Q: The target is a DUF934 domain-containing protein from Crenobacter: MHNLVKEGVPAEDAWQLVREGEGELPAGDLILPLARFVSGERAPHGRTAAWFAPDDDPLAAAADVLALPLLAVDFPAFTDGRGYSVGRLLRERRAFAGELRAIGDVQRDQLHFLHQVGFDSFAIRADLNAADAAGALADFSAGCQTSWRRRQGRGLHV

The starting minibinder is: GKYYALNVDLWKGDKYKRINPPKGFPKDKSGLKFGLKRFNLSDDVYVDVHFVSELSKEEAYEIAKKVYEENKDLL

Computed backbone of the complex, before any changes:
């Protein structure tokens, strides 16, 4: 995807998002639905990551999920706030240290709050401008990628 | 300004429930403020309100109480 914001700027994206609940997997680095990962599926050639639907339970995630290099959280509509809870719980209660990505209906107006709860990369909706959306994060440029890590170091469990 | 709860997390001890209440959403998305407010309702019960728009402390507390009362049997 080329609508990625990471470290406060538009970035190249190595990951391919898989939204289908079944079927053959393509080659490459894949972000699978959590249910497919839990069923035992892996990228046939490349790295594997997983994404949480809003009603997936981050507190029930097994150790192999938490060891993945990237976890994503889906926002089916920007009015659906469950993903903020999923992301916050992954950081605060599960101590997930990998890349935490917001996907789906992700827009400029959400980025500041998403970053505050612990998201550190943002797949901006394809019809929007990633460079413009990255401007929303410039207000805290000193700690865009590390905001949740600073909170982690100040008393949150690591 | 108007406010809308986007999600409420109810906690009792280690148990929790996420509530995504249906709400009318503002047509004008400019100037929206996203936030989280936590309310401790008793020693082992708290409610996190995820919202858009600015809420007074009193408004957010009333939302938290209402959601708890409507959903406490689910915990």
């Amino acid at each position: 995807m080329h609508n990625l914001v990471k470290e406060g700027v538009p970035a190249e994206d190595a990951w391919q998002l898989v939204r289908e609940g079944e079927g053959e997997l393509p080659a490459g680095d894949l972000i699978l639905p959590l249910a497919r990962f839990v069923s035992g599926e892996r990228a046939p050639h490349g790295r594997t990551a997983a994404w949480f639907a809003p009603d997936d339970d981050p507190l029930a995630a097994a150790a192999d999920v938490l060891a993945l290099p990237l976890l994503a959280v889906d926002f089916p509509a920007f009015t659906d706030g469950r993903g903020y809870s999923v992301g916050r719980l992954l950081r605060e209660r599960r101590a997930f240290a990998g890349e935490l990505r917001a996907i789906g209906d992700v827009q400029r107006d959400q980025l500041h709050f998403l970053h505050q709860v612990g998201f550190d990369s943002f797949a901006i909706r394809a019809d929007l401008n990633a460079a413009d959306a990255a401007g929303a994060l410039a207000d805290f440029s000193a700690g865009c990628q590390t905001s949740w890590r600073r909170r982690q170091g100040r008393g949150l469990h690591v | 300004g108007k406010y809308y709860a986007l999600n409420v997390d109810l906690w009792k001890g280690d148990k929790y429930k996420r509530i995504n209440p249906p709400k009318g959403f503002p047509k004008d998305k400019s100037g929206l403020k996203f936030g989280l407010k936590r309310f401790n309702l008793s020693d082992d019960v708290y409610v996190d309100v995820h919202f858009v728009s600015e809420l007074s402390k009193e408004e957010a507390y009333e939302i938290a109480k209402k959601v708890y009362e409507e959903n406490k049997d689910l915990l």

A: All structures and binding effects here are computed by a prediction model, not measured in a laboratory.

Q: What does p.Lys29Glu + p.Gly35Leu do to the binder?

A: Predicted affinity falls sharply. Binder Lys29, in a loop, lies against target Phe78, while strand residue Gly35 grazes target Phe113. The variant cannot be placed reliably, so either the charge reversal or the added bulk could be responsible. The starting design remains the baseline.

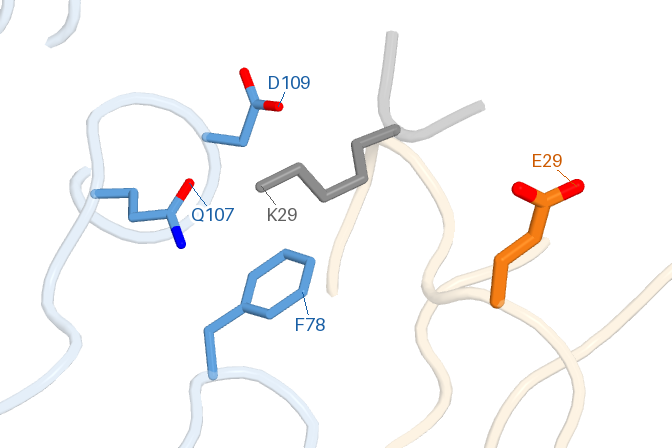
The p.Lys29Glu edit is overlaid on the baseline pose near target Phe78, Gln107 and Asp109, with the old side chain gray, the new one orange and target residues blue. Only one of the repeated predictions is pictured each time, with dashes for its possible hydrogen bonds; the text goes by what most predictions agree on, which may be fewer bonds.

Q: What about p.Asp14Lys + p.Phe25Leu?

A: The predicted loss is large. Binder Asp14 has no lasting target contact, but loop residue Phe25 rests on target Phe78 and Thr79. Leucine may cover that patch less well than a ring, though the pose is uncertain and the edits are not separated.

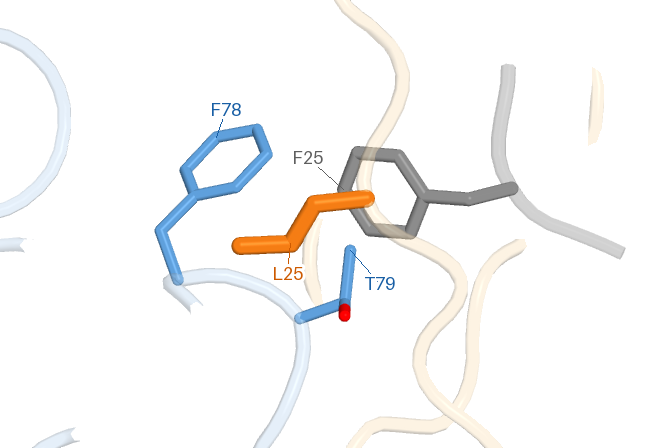
The p.Phe25Leu edit is overlaid on the baseline pose beside target Phe78 and Thr79.

Q: How does p.Asn7Val + p.Tyr16Lys + p.Gly35Asn fare?

A: It is predicted to bind much more weakly, with no dependable pose. Binder Asn7 normally meets target Gly81 and Arg82, while Tyr16, on the second strand, hydrogen-bonds to target Asp57 and covers Leu59 and Leu89. Lysine may suit those leucines poorly, but all three edits remain suspects.

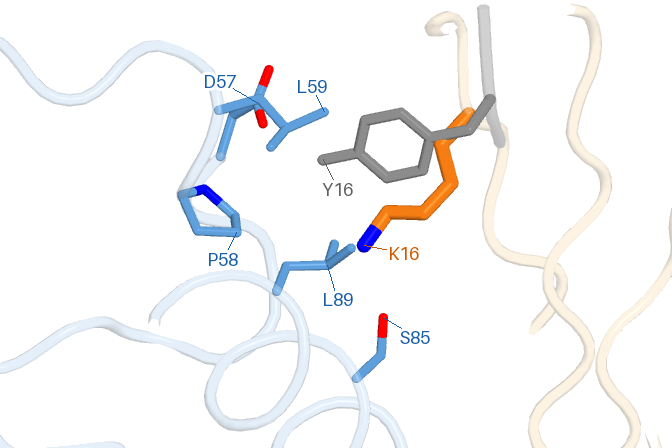
The p.Tyr16Lys edit is overlaid on the baseline pose near target Asp57, Leu59 and Leu89.

Q: And p.Arg18Gln alone?

A: Predicted affinity falls. From the second strand, binder Arg18 hydrogen-bonds to the backbone of target Pro54 and Asp56 and touches Ser85. Glutamine is shorter and neutral, so it probably cannot replace those bonds, although its contacts are unresolved.

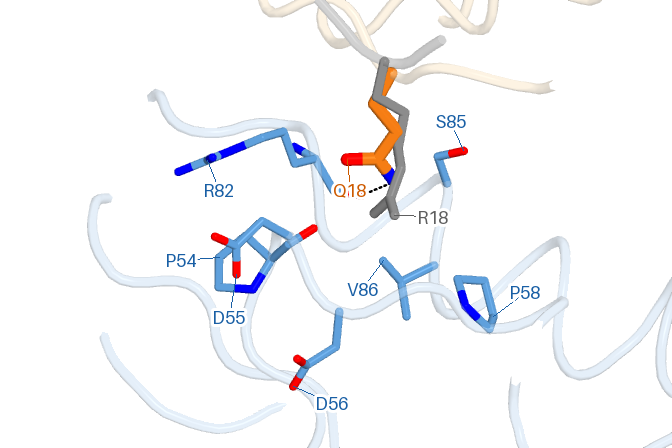
The p.Arg18Gln edit is shown with target Pro54, Asp56 and Ser85.

Q: What comes of p.Tyr16Arg + p.Tyr46Trp?

A: A large predicted loss, and an uncertain pose. Arginine again puts a charge where the binder's ring meets target Leu59 and Leu89. Binder Tyr46, on the fourth strand, only brushes target Arg93, but the bulkier tryptophan could also contribute.

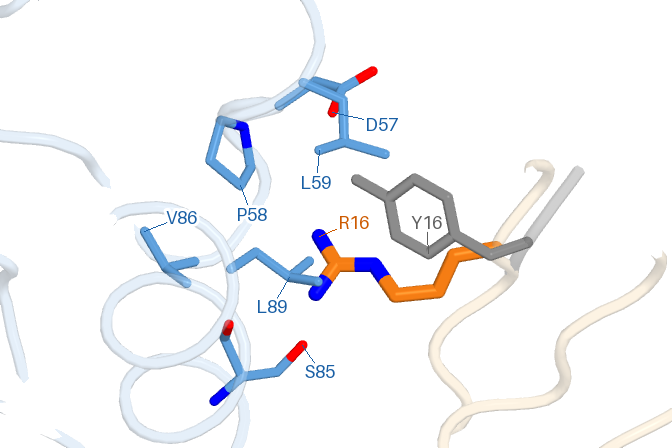
The p.Tyr16Arg edit is overlaid on the baseline pose near target Asp57, Leu59 and Leu89.

Q: What does p.Asn20Asp do?

A: Predicted affinity drops steeply. Binder loop residue Asn20 hydrogen-bonds to target Asp80 and lies against Arg82. Aspartate keeps the shape but replaces a hydrogen-bond donor with negative charge. Repulsion from target Asp80 is a plausible cause, though no reliable pose confirms it.

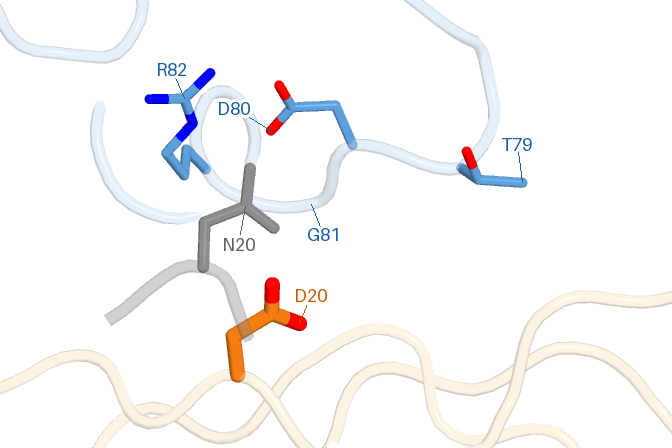
The p.Asn20Asp edit is shown with target Asp80 and Arg82.

Q: How about p.Leu6Phe + p.Phe34Tyr + p.Leu36Met?

A: The variant is predicted to bind far more weakly. Binder Leu6 touches target Thr79 and shares a backbone hydrogen bond with Gly81. On the binder's third strand, Phe34 nestles among target Phe78, Tyr84, Asp109, Gln110 and Phe113, while Leu36 meets target Arg88 and Phe113. These sites may tolerate little reshaping, but the new arrangement is unclear.

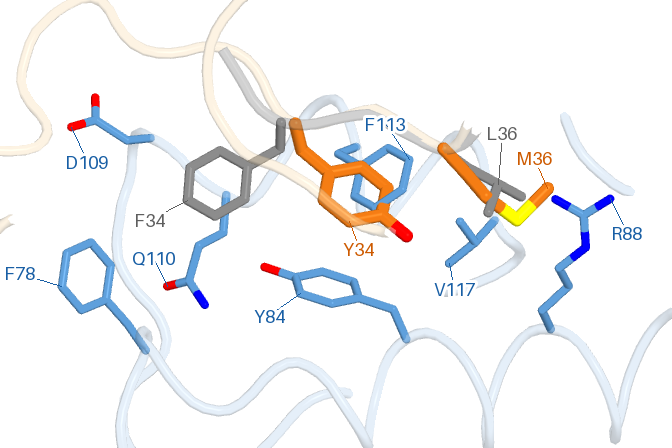
The p.Phe34Tyr and p.Leu36Met edits are overlaid on the baseline pose near target Phe78, Tyr84, Arg88 and Phe113.

Q: And p.Leu32Ile + p.Leu36Trp?

A: This is a predicted loss. Binder Leu32 leans on target Phe78 from a loop, and isoleucine moves its branch point. Tryptophan may crowd target Arg88 and Phe113. Without a trustworthy pose, both explanations stay tentative.

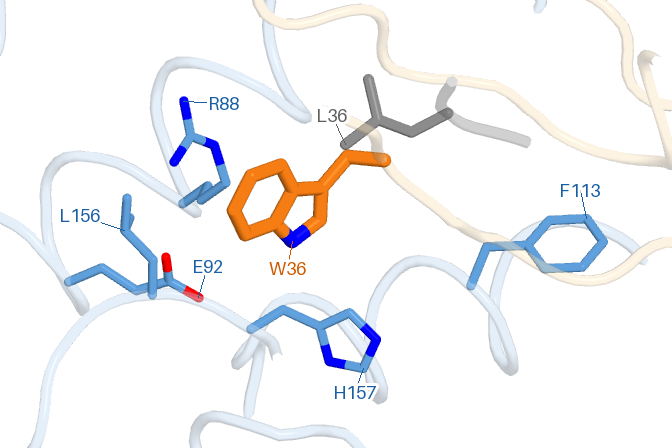
The p.Leu36Trp edit is shown with target Arg88, Glu92 and Phe113.

Q: What happens with p.His50Phe?

A: Predicted affinity rises. Binder His50, on the fourth strand, contacts target Ser85 and Phe113. Phenylalanine keeps both and adds target Tyr84 and Arg88, although binder Leu6 loses touch with target Thr79. The larger, nonpolar ring probably fills this partly aromatic patch better. This becomes the baseline.

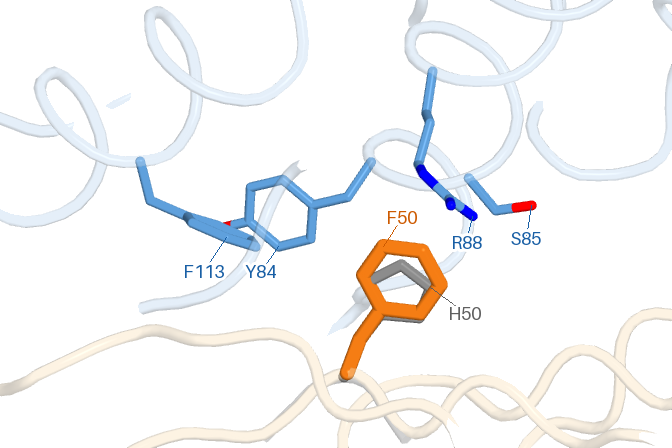
The p.His50Phe edit is shown with target Tyr84, Ser85, Arg88 and Phe113.

Q: What does p.Ala5Ile + p.Asn7Val + p.Tyr46Ile do?

A: It is predicted to bind more tightly, and all three edits carry forward. Binder position 7 keeps target Gly81 and trades Arg82 for Ser85. Position 5 stays out of contact, and position 46 gives up a hydrogen bond that the baseline makes to target Arg93.

Binder Leu6 now lies against target Gly81 and Tyr84 without its backbone bond, and binder Tyr16 shifts its hydrogen bond from target Asp57 to Ser85. Valine and isoleucine favor strands and may steady the sheet, but no single edit earns the credit.

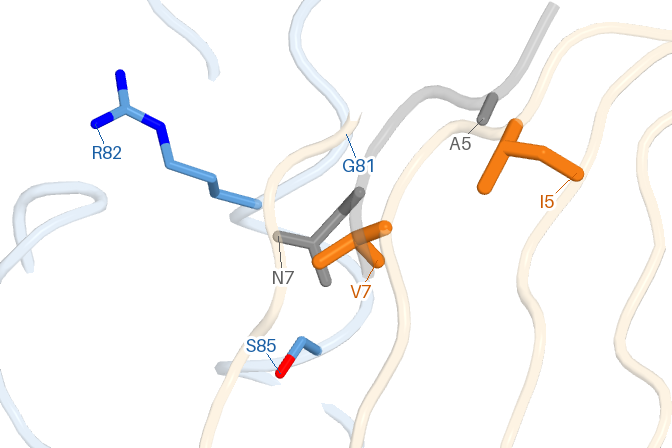
The p.Asn7Val and p.Ala5Ile edits are shown with target Gly81, Arg82 and Ser85.

Q: What about p.Val7Ile + p.Phe50Ile?

A: Predicted affinity falls a long way, and the placement becomes unreliable. Binder position 7 grows where it meets target Gly81 and Ser85, while position 50 loses its ring against target Tyr84, Arg88 and Phe113. Either crowding or reduced coverage could matter.

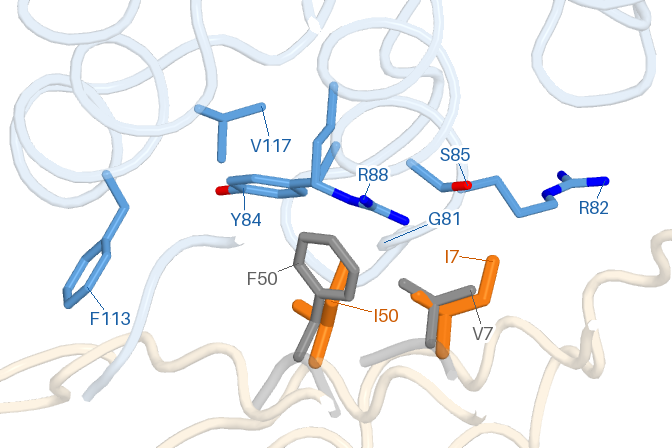
The p.Phe50Ile and p.Val7Ile edits are shown with target Gly81, Tyr84, Ser85 and Phe113.

Q: And p.Arg18Tyr + p.Phe50Leu?

A: The predicted loss is severe. In the baseline, binder Arg18 hydrogen-bonds to target Ser85 and the Pro54 backbone, which a rigid tyrosine is unlikely to reproduce. Leucine also removes the ring at binder position 50. The new contacts cannot be established.

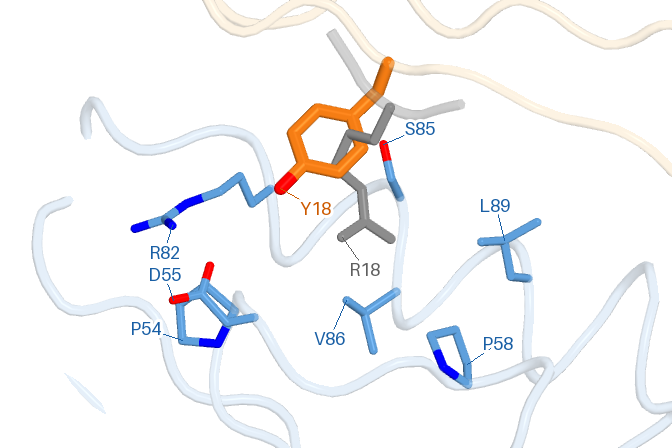
The p.Arg18Tyr edit is shown with target Pro54, Arg82 and Ser85.

Q: How does p.Tyr16Met + p.Arg18Met fare?

A: It is predicted to bind more weakly. Binder Met16 only skims target Leu59, Ser85 and Leu89. Binder Met18 still contacts target Arg82 and Ser85, but both original side chains' hydrogen bonds disappear, as does a salt bridge between binder Arg38 and target Glu92. Binder Leu6 regains its backbone bond, yet nonpolar contact seems a poor substitute at the edited pair.

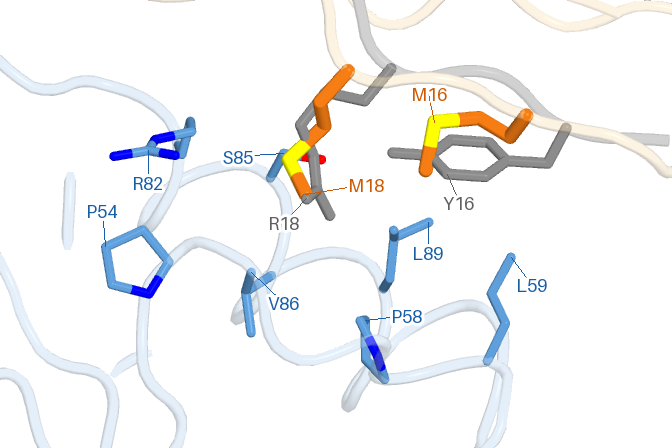
The p.Arg18Met and p.Tyr16Met edits are shown with target Leu59, Arg82, Ser85 and Leu89.

Q: What comes of p.Asp9Tyr + p.Leu36Ala?

A: Predicted affinity falls heavily. On the first strand, binder Asp9 hydrogen-bonds to target Ser85, whereas Tyr9 bonds to target Asp57 and contacts Leu59 and Leu89. Binder Ala36 no longer reaches target Arg88 or Phe113.

The binder shifts, gaining hydrogen bonds elsewhere but losing its Tyr16 bond to target Ser85 and its Trp11 contact with target Leu89. The new contacts apparently do not compensate.

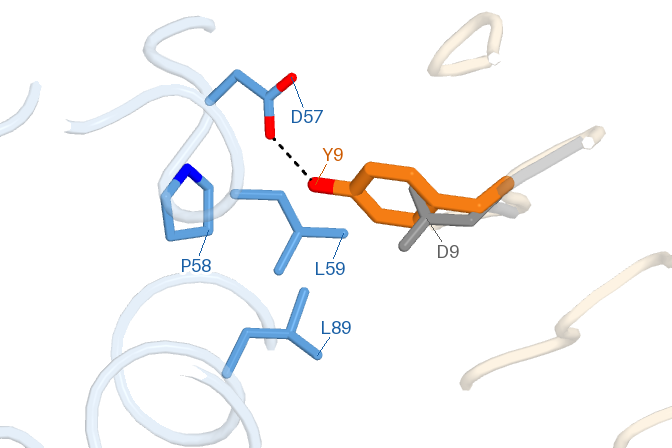
The p.Asp9Tyr edit is shown near target Asp57, Leu59 and Leu89, with the old binder overlaid on the new pose.

Q: What about p.Phe25Met + p.Phe50Asp?

A: A large loss is predicted, with no settled pose. The binder gives up one ring at target Phe78 and Thr79, and another at target Tyr84 and Phe113. Burying aspartate against those latter rings is probably costly, even with target Arg88 nearby, though neither edit is isolated.

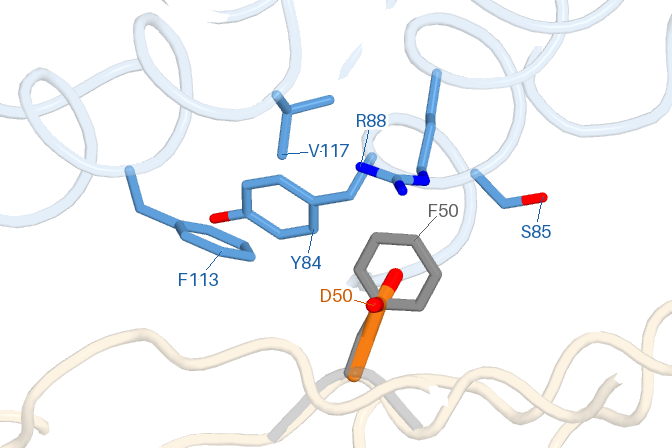
The p.Phe50Asp edit is overlaid on the baseline pose near target Tyr84, Arg88 and Phe113.

Q: And p.Phe39Thr + p.Lys57Glu?

A: This is a predicted gain, and it becomes the baseline. Neither binder position, 39 on the third strand or 57 on the helix, holds a target contact before or after. Binder Phe50 regains contact with target Ser85, but the contacts do not really explain the result.

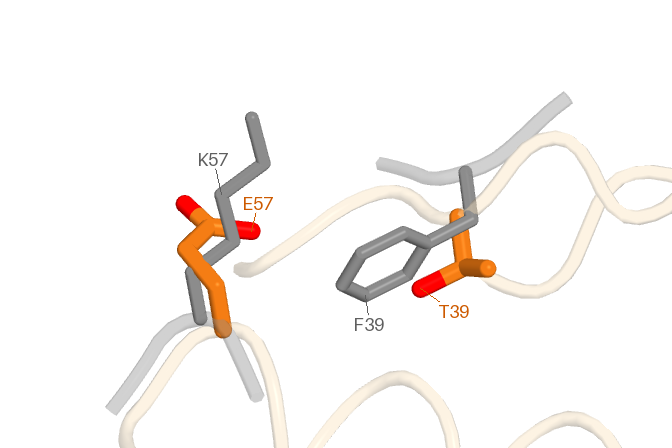
The p.Phe39Thr and p.Lys57Glu edits are shown, with no target residue close enough to draw.

Q: Which design is best overall?

A: The latest baseline, carrying p.Ala5Ile + p.Asn7Val + p.Phe39Thr + p.Tyr46Ile + p.His50Phe + p.Lys57Glu. It is predicted to bind far more tightly than the start, with a confidently modelled interface.

Its sequence is: GKYYILVVDLWKGDKYKRINPPKGFPKDKSGLKFGLKRTNLSDDVIVDVFFVSELSEEEAYEIAKKVYEENKDLL

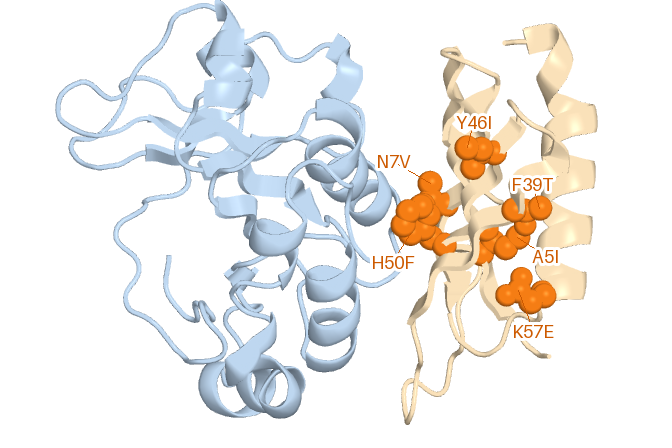
The whole final complex has the target in pale blue, the binder in pale orange and side chains that differ from the start as orange spheres.

Q: What does this target want from a binder?

A: The predictions favor a sheet presenting nonpolar side chains to the target's aromatic residues. Binder Phe34, Leu36 and Phe50 gather around target Phe113, while binder Phe25, Leu32 and Lys29 cover target Phe78. Binder Leu6 and compact Val7 fit against target Gly81, and binder Trp11 and Tyr16 cover target Leu59 and Leu89.

They also favor well-placed polar groups. Binder Asp9, Tyr16 and Arg18 hydrogen-bond to target Ser85, and Arg18 also reaches the target backbone. Binder Arg38 and Asp48 form salt bridges with target Glu92 and Arg88, respectively.

Single edits give the clearest guidance for the binder: prefer phenylalanine at 50, keep arginine at 18, and avoid negative charge at 20. On the weaker evidence of combined edits, the predictions also argue against removing the rings at 16, 25 and 50, or reshaping the side chains at 34 and 36.